# Mutations in a minibinder against a DUF3240 domain-containing protein

The target was a bacterial DUF3240 domain-containing protein.

Target sequence: MKEMNCCLTLVCHKSQEERLVDHLLEHPDWVRGFSLTRIEGGSQKEKLPSMLEQVRGRSQRVQIVSVMNCDDAHELIAHLKRHEANPEIAYWMTPVIEFGRLA

Starting binder: MSRRERAERLLAEARRAARSGRRLDADLRDLARAAYLLGVPALSDDPRAYLHFDPDAGVWIRMRDADGRVRTYSFDADGVPRPVRR

Co-folded model of the target and the binder:
Amino acid sequence: MKEMNCCLTLVCHKSQEERLVDHLLEHPDWVRGFSLTRIEGGSQKEKLPSMLEQVRGRSQRVQIVSVMNCDDAHELIAHLKRHEANPEIAYWMTPVIEFGRLA
Amino acid sequence: MSRRERAERLLAEARRAARSGRRLDADLRDLARAAYLLGVPALSDDPRAYLHFDPDAGVWIRMRDADGRVRTYSFDADGVPRPVRR
Repeated sequence: MKEMNCCLTLVCHKSQEERLVDHLLEHPDWVRGFSLTRIEGGSQKEKLPSMLEQVRGRSQRVQIVSVMNCDDAHELIAHLKRHEANPEIAYWMTPVIEFGRLA
Repeated sequence: MSRRERAERLLAEARRAARSGRRLDADLRDLARAAYLLGVPALSDDPRAYLHFDPDAGVWIRMRDADGRVRTYSFDADGVPRPVRR
């Protein structure tokens, strides 16, 4: 019975979403559930390598949020760094004051 | 059968189950996988598109139907559908 004390947020390009979600779904020991939404990034122009990449990926980002045990969140991040290392994938963790269900 | 074809079939089955009120006889993790492959990405221009998966509470998918309207499909942890919502 693990304490749910951490909220992990990942932000990636739409093209990266499949691999990240696959990792989350393959590790139910760390990740119980998650939410995935489309977000629009800021207007900051990134170092895109080609015109095709600029058209394809500029504004299409995905946010993944999971409330987890903090040690498990760190394990997941370590795992993702080994298998999906990419400087364009950002994450952060915030403390969870209380997790519960209304029923 | 390809990964995409399996996802299309499962998502179509989920839509039918939700509309008829039948329990979905499928693993909710597979449904979540199908939804992110086809449903949420296909709604990339809709700010309300989402997928939420919780193995203890179920799955919620907000995606565009063939009639062009965005609806929320959801199933509880046992695969029993909730009413389809706008």

All structures and rankings here are predictions of the interface, and none was tested by experiment.

## R to Q at position 33

Mutating R to Q at position 33, in the binder's second helix, ranked worse than the starting design. R33 had formed a salt bridge with target D22 and rested against target L25. With neutral glutamine the complex could not be modelled reliably, so loss of the charge pair was only a plausible cause.

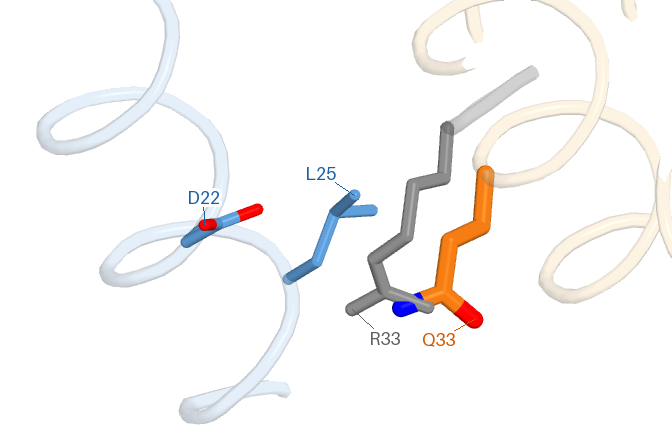
R to Q at position 33 beside target D22 and L25, with the old side chain gray, the new one orange and target residues blue. Throughout, dashed lines are the polar contacts of just the one model drawn; the description keeps to bonds found in a majority of the models.

## L to M at position 37

L to M at position 37, in the same helix, left the ranking about level and was not kept. Leucine had leaned on target E18, which methionine only grazed. Binder A49 gained backbone hydrogen bonding with target R38, perhaps offsetting the loss of binder R3's salt bridge to target E18 and binder F53's packing on target L25.

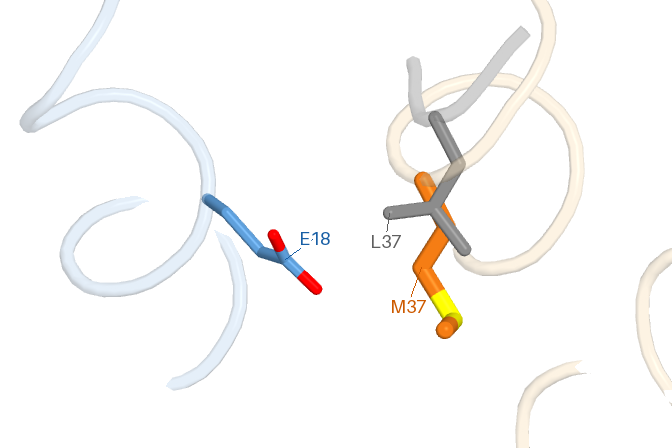
L to M at position 37, next to target E18.

## D to E at position 56

The variant with D to E at loop position 56 ranked about the same. The longer acid retained the salt bridge to target R32 and also reached target R101, to no evident benefit. D56 stayed.

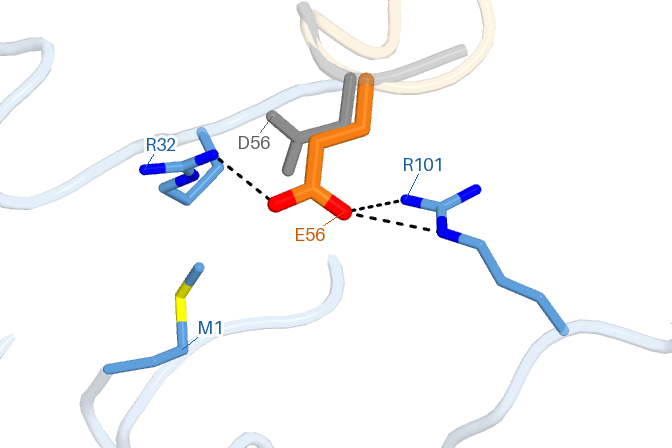
D to E at position 56, with target M1, R32 and R101.

## F to H at position 53

F to H at position 53, in the binder's first strand, ranked worse. F53 had paired its backbone with target F34 and set its ring against target L25 and F34. The smaller, more polar histidine may have suited that hydrophobic patch poorly, though the variant gave no dependable pose to inspect.

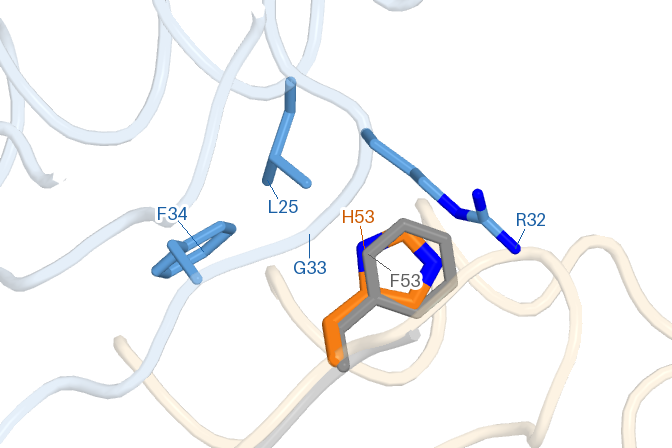
F to H at position 53, near target L25, R32, G33 and F34.

## R to L at position 29

A worse ranking followed R to L at position 29, in the second helix. Arginine had hydrogen bonded to the backbone of target L25 and lain against target P28. A leucine side chain cannot donate that bond, but the variant's placement was too uncertain to confirm this explanation.

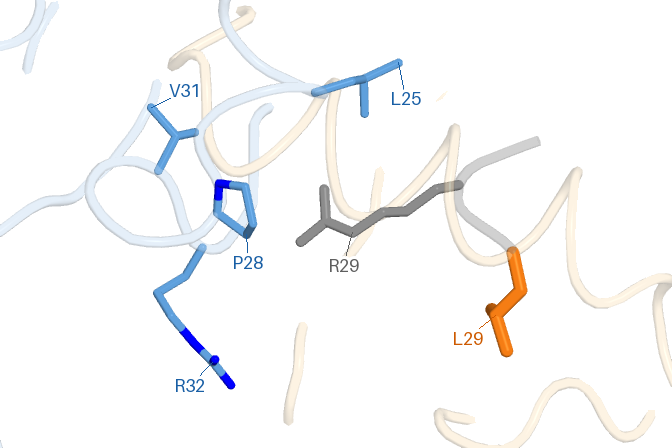
R to L at position 29, with the variant overlaid on the earlier design's pose near target L25, P28, V31 and R32.

## S to N at position 44

S to N at loop position 44 made no real difference to the ranking. A backbone hydrogen bond to target R38 gave way to glancing contact with target R38 and Q60, suggesting that little depended on it. The starting sequence remained the working design.

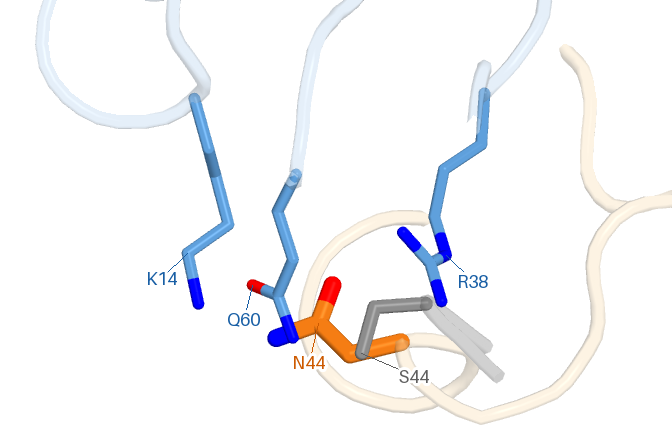
S to N at position 44, with target K14, R38 and Q60.

## P to W at position 55

With P to W at position 55, in the loop after the first strand, the variant ranked better and became the working design. Proline had packed against target R32 alone. Tryptophan covered target P28 as well and formed a backbone hydrogen bond with target R32, while binder H52 gained a bond to the backbone of target F34. Both the broad ring and the backbone NH, which proline lacks, could have helped extend the interface along this target loop.

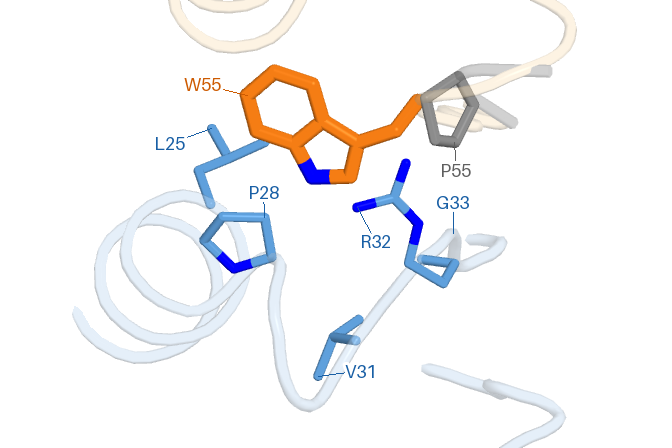
P to W at position 55, among target L25, P28, V31, R32 and G33.

## A to P at position 49

A to P at position 49, just before the first strand, ranked far better and was carried forward alongside W55. Alanine had only brushed target T37, whereas proline settled against target S35. The neighboring binder Y50 gained a hydrogen bond to target E17, plus backbone pairing and packing with target L36. Proline's restricted backbone probably held the start of the strand in a shape suited to the target's strand.

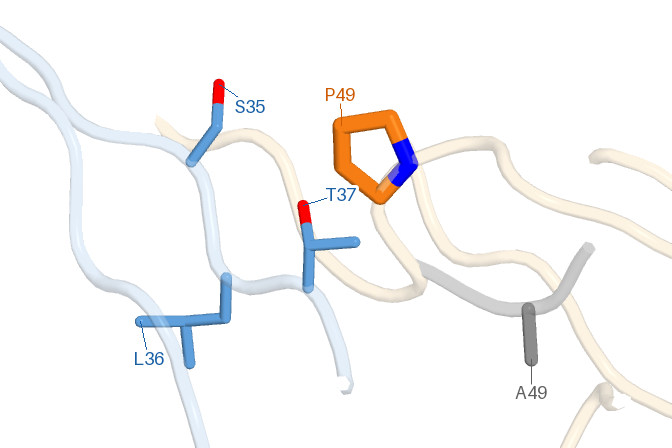
A to P at position 49, with the old binder overlaid on the new pose beside target S35, L36 and T37.

## P to S at position 49

The P to S mutation at position 49 ranked far worse than the working design. The binder shifted, and serine left target S35 for faint contact with target T37 and R38. Binder Y50 lost the interactions with target E17 and L36 that had arrived with proline. Neither alanine nor serine supported them, which strengthened the case for backbone rigidity, and P49 was retained.

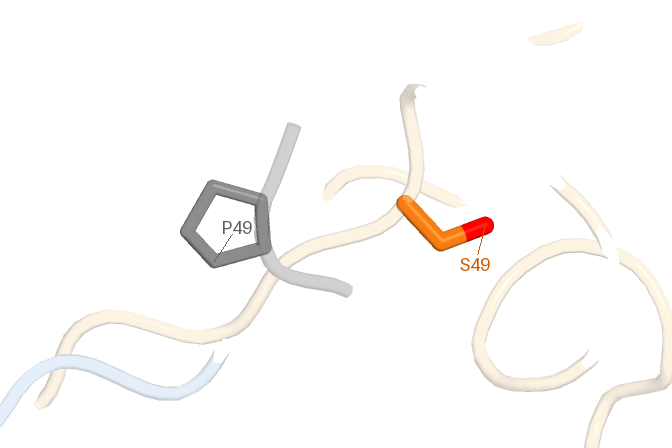
P to S at position 49, with the old binder overlaid on the new pose and no target residue near enough to show.

## R to I at position 3

R to I at position 3, in the first helix, ranked worse. In the working design, R3 formed a salt bridge with target E18. The shorter, uncharged isoleucine made no persistent contact with the target.

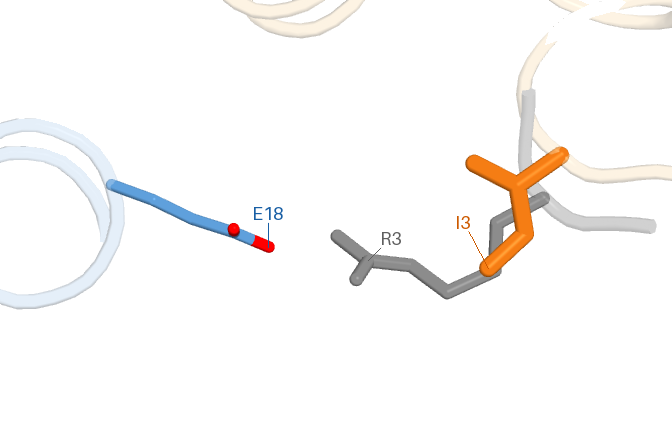
R to I at position 3, opposite target E18.

## R to A at position 3

R to A at position 3 also ranked worse, again removing the salt bridge to target E18 without a lasting replacement. Since a branched and a small side chain both fell short, arginine's charge and reach were probably what counted.

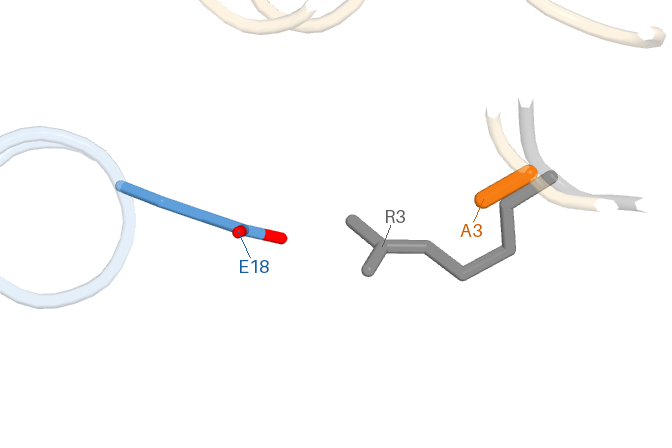
R to A at position 3, shown with target E18.

## P to Y at position 47

Changing P to Y at loop position 47 gave a variant that ranked worse. Proline had skimmed target T37, and tyrosine added only marginal contact with target R38 and E40. These contacts did not explain the drop, although a looser loop might have contributed.

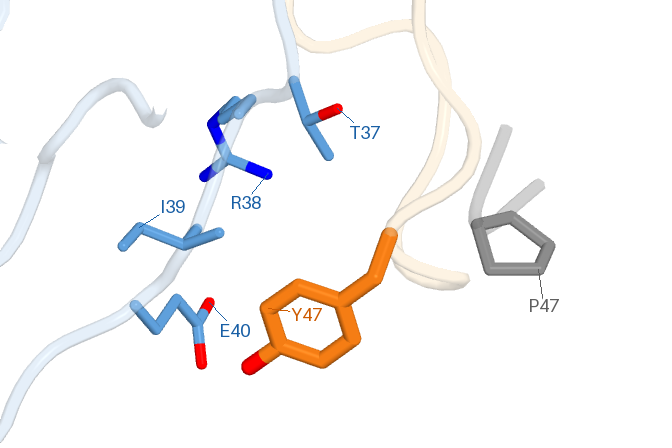
P to Y at position 47, near target T37, R38, I39 and E40.

## R to F at position 33

R to F at position 33 ranked far worse. The ring packed against target D22 and L25 but could not replace the salt bridge to that aspartate. Binder Y36 lost its hydrogen bond to target D22 and its packing on target L36, and binder H52 lost its bond to the backbone of target F34.

New contacts, from binder R3 to target D22, binder V40 to target R38 and binder W55 to target L25, did not compensate. Together with the glutamine variant, this pointed to a need for positive charge at position 33.

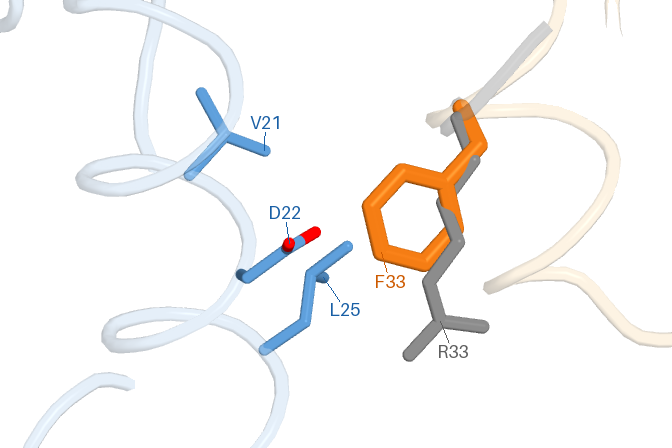
R to F at position 33, facing target V21, D22 and L25.

## L to Y at position 51

The ranking was far worse with L to Y at position 51, in the first strand. Tyrosine preserved leucine's backbone pairing and packing with target L36 and additionally reached target F34, but binder Y36 no longer packed on target L36. The larger, partly polar ring may have crowded this pocket, though the contacts alone hardly accounted for so large a fall.

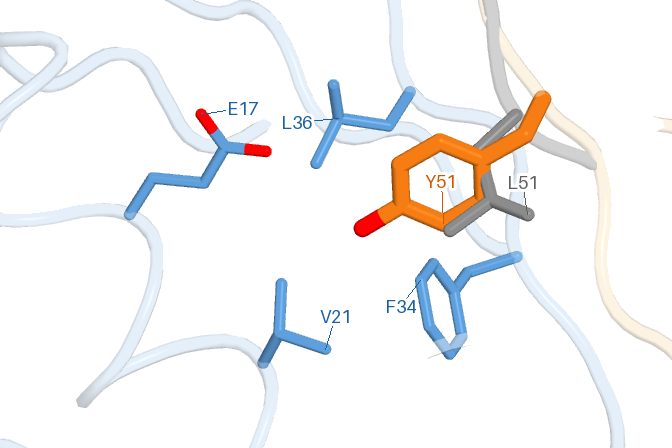
L to Y at position 51, among target E17, V21, F34 and L36.

## S to T at position 44

S to T at position 44 ranked about even with the working design and was not adopted. By this stage S44 had no consistent contact with the target, and threonine made none either.

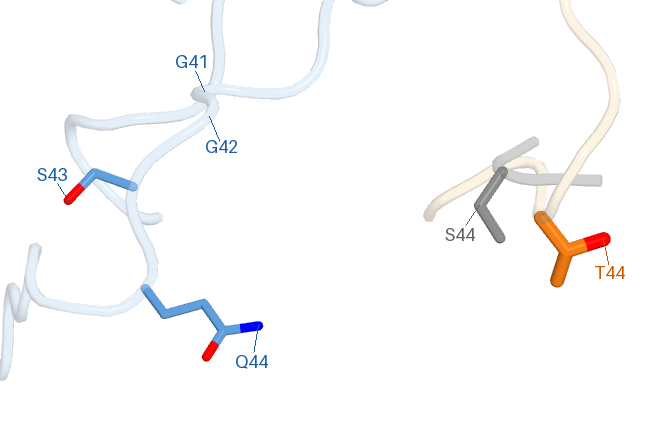
S to T at position 44, with target G41, G42, S43 and Q44.

## Y to I at position 50

Y to I at position 50, in the first strand, ranked worse. Isoleucine kept the backbone pairing and packing with target L36 and traded contact with target T37 for R38, but tyrosine's hydrogen bonds to target K14 and E17 disappeared. Binder Y36 lost its packing on target L36, while binder Y36 and A42 picked up contacts with target R38, and binder L51 with target F34. The missing polar bonds seemed the likeliest cost.

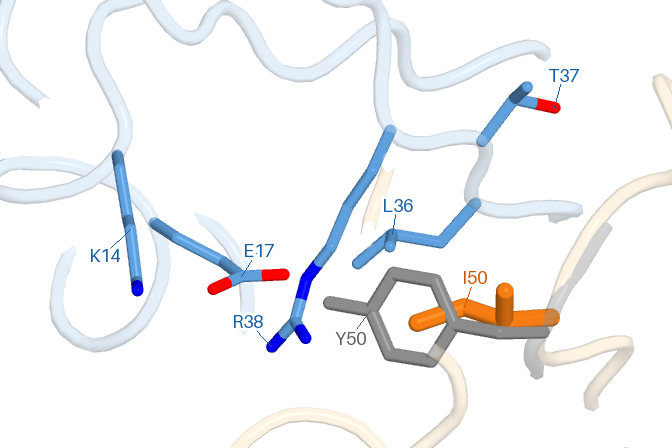
Y to I at position 50, with target K14, E17, L36, T37 and R38.

## F to H at position 53, with P49 and W55

Repeated in the working design, F to H at position 53 ranked far worse. This time histidine could be seen making the same kinds of contact with target L25 and F34 as phenylalanine, while binder Y36 lost its packing on target L36. The contacts explained little, but both histidine variants were consistent with a preference for a nonpolar ring.

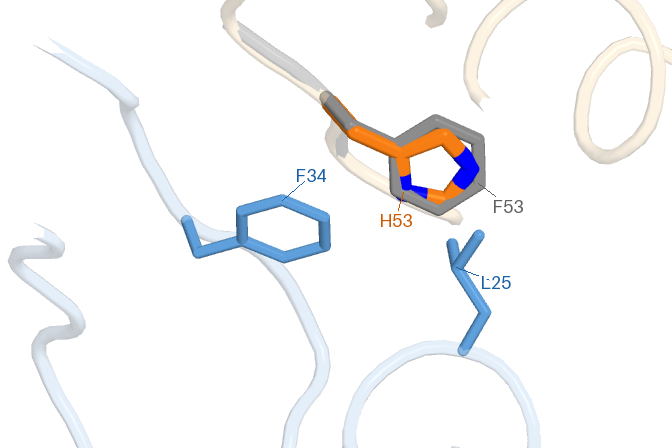
F to H at position 53 in the later design, beside target L25 and F34.

## The final design

The best design combined P to W at position 55 with A to P at position 49. It ranked far better than the start, and its interface was predicted with confidence.

Final binder: MSRRERAERLLAEARRAARSGRRLDADLRDLARAAYLLGVPALSDDPRPYLHFDWDAGVWIRMRDADGRVRTYSFDADGVPRPVRR

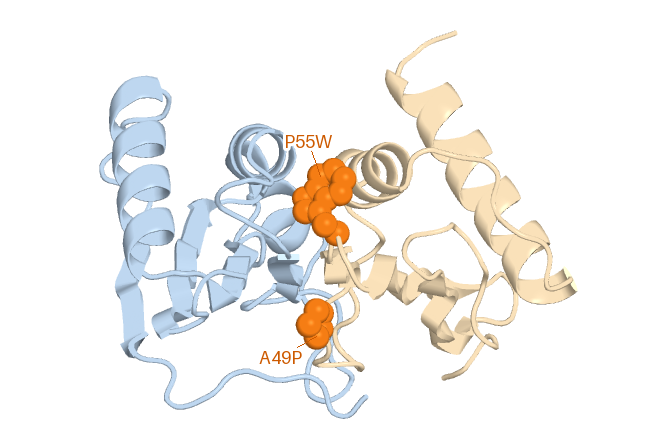
The final complex, with the target pale blue, the binder pale orange and the side chains that differ from the start as orange spheres.

## What the predictions favored

The predictions favored a binder strand paired with target F34 to L36, preceded by a rigid proline at position 49 and followed by tryptophan at position 55, against target P28 and R32. Along that strand, they preferred tyrosine at position 50 for hydrogen bonds to target K14 and E17, a compact leucine at 51 against target L36, and phenylalanine at 53 against target L25 and F34.

The target's acidic helix was best met by binder R3 opposite E18 and binder R33 opposite D22. Binder Y36 lay against that helix, while binder H52 and D54 engaged target S35 and R101, but these three positions were never varied. Position 56 accepted either acid, and positions 37 and 44 tolerated the conservative mutations tried.

The changes to avoid were neutral residues at positions 3 and 33, alanine or serine at 49, isoleucine at 50, tyrosine at 51 and histidine at 53. Leucine at 29 and tyrosine at 47 were also disfavored, for less clear reasons. Added bulk or extra contact did not by itself improve the predicted interface.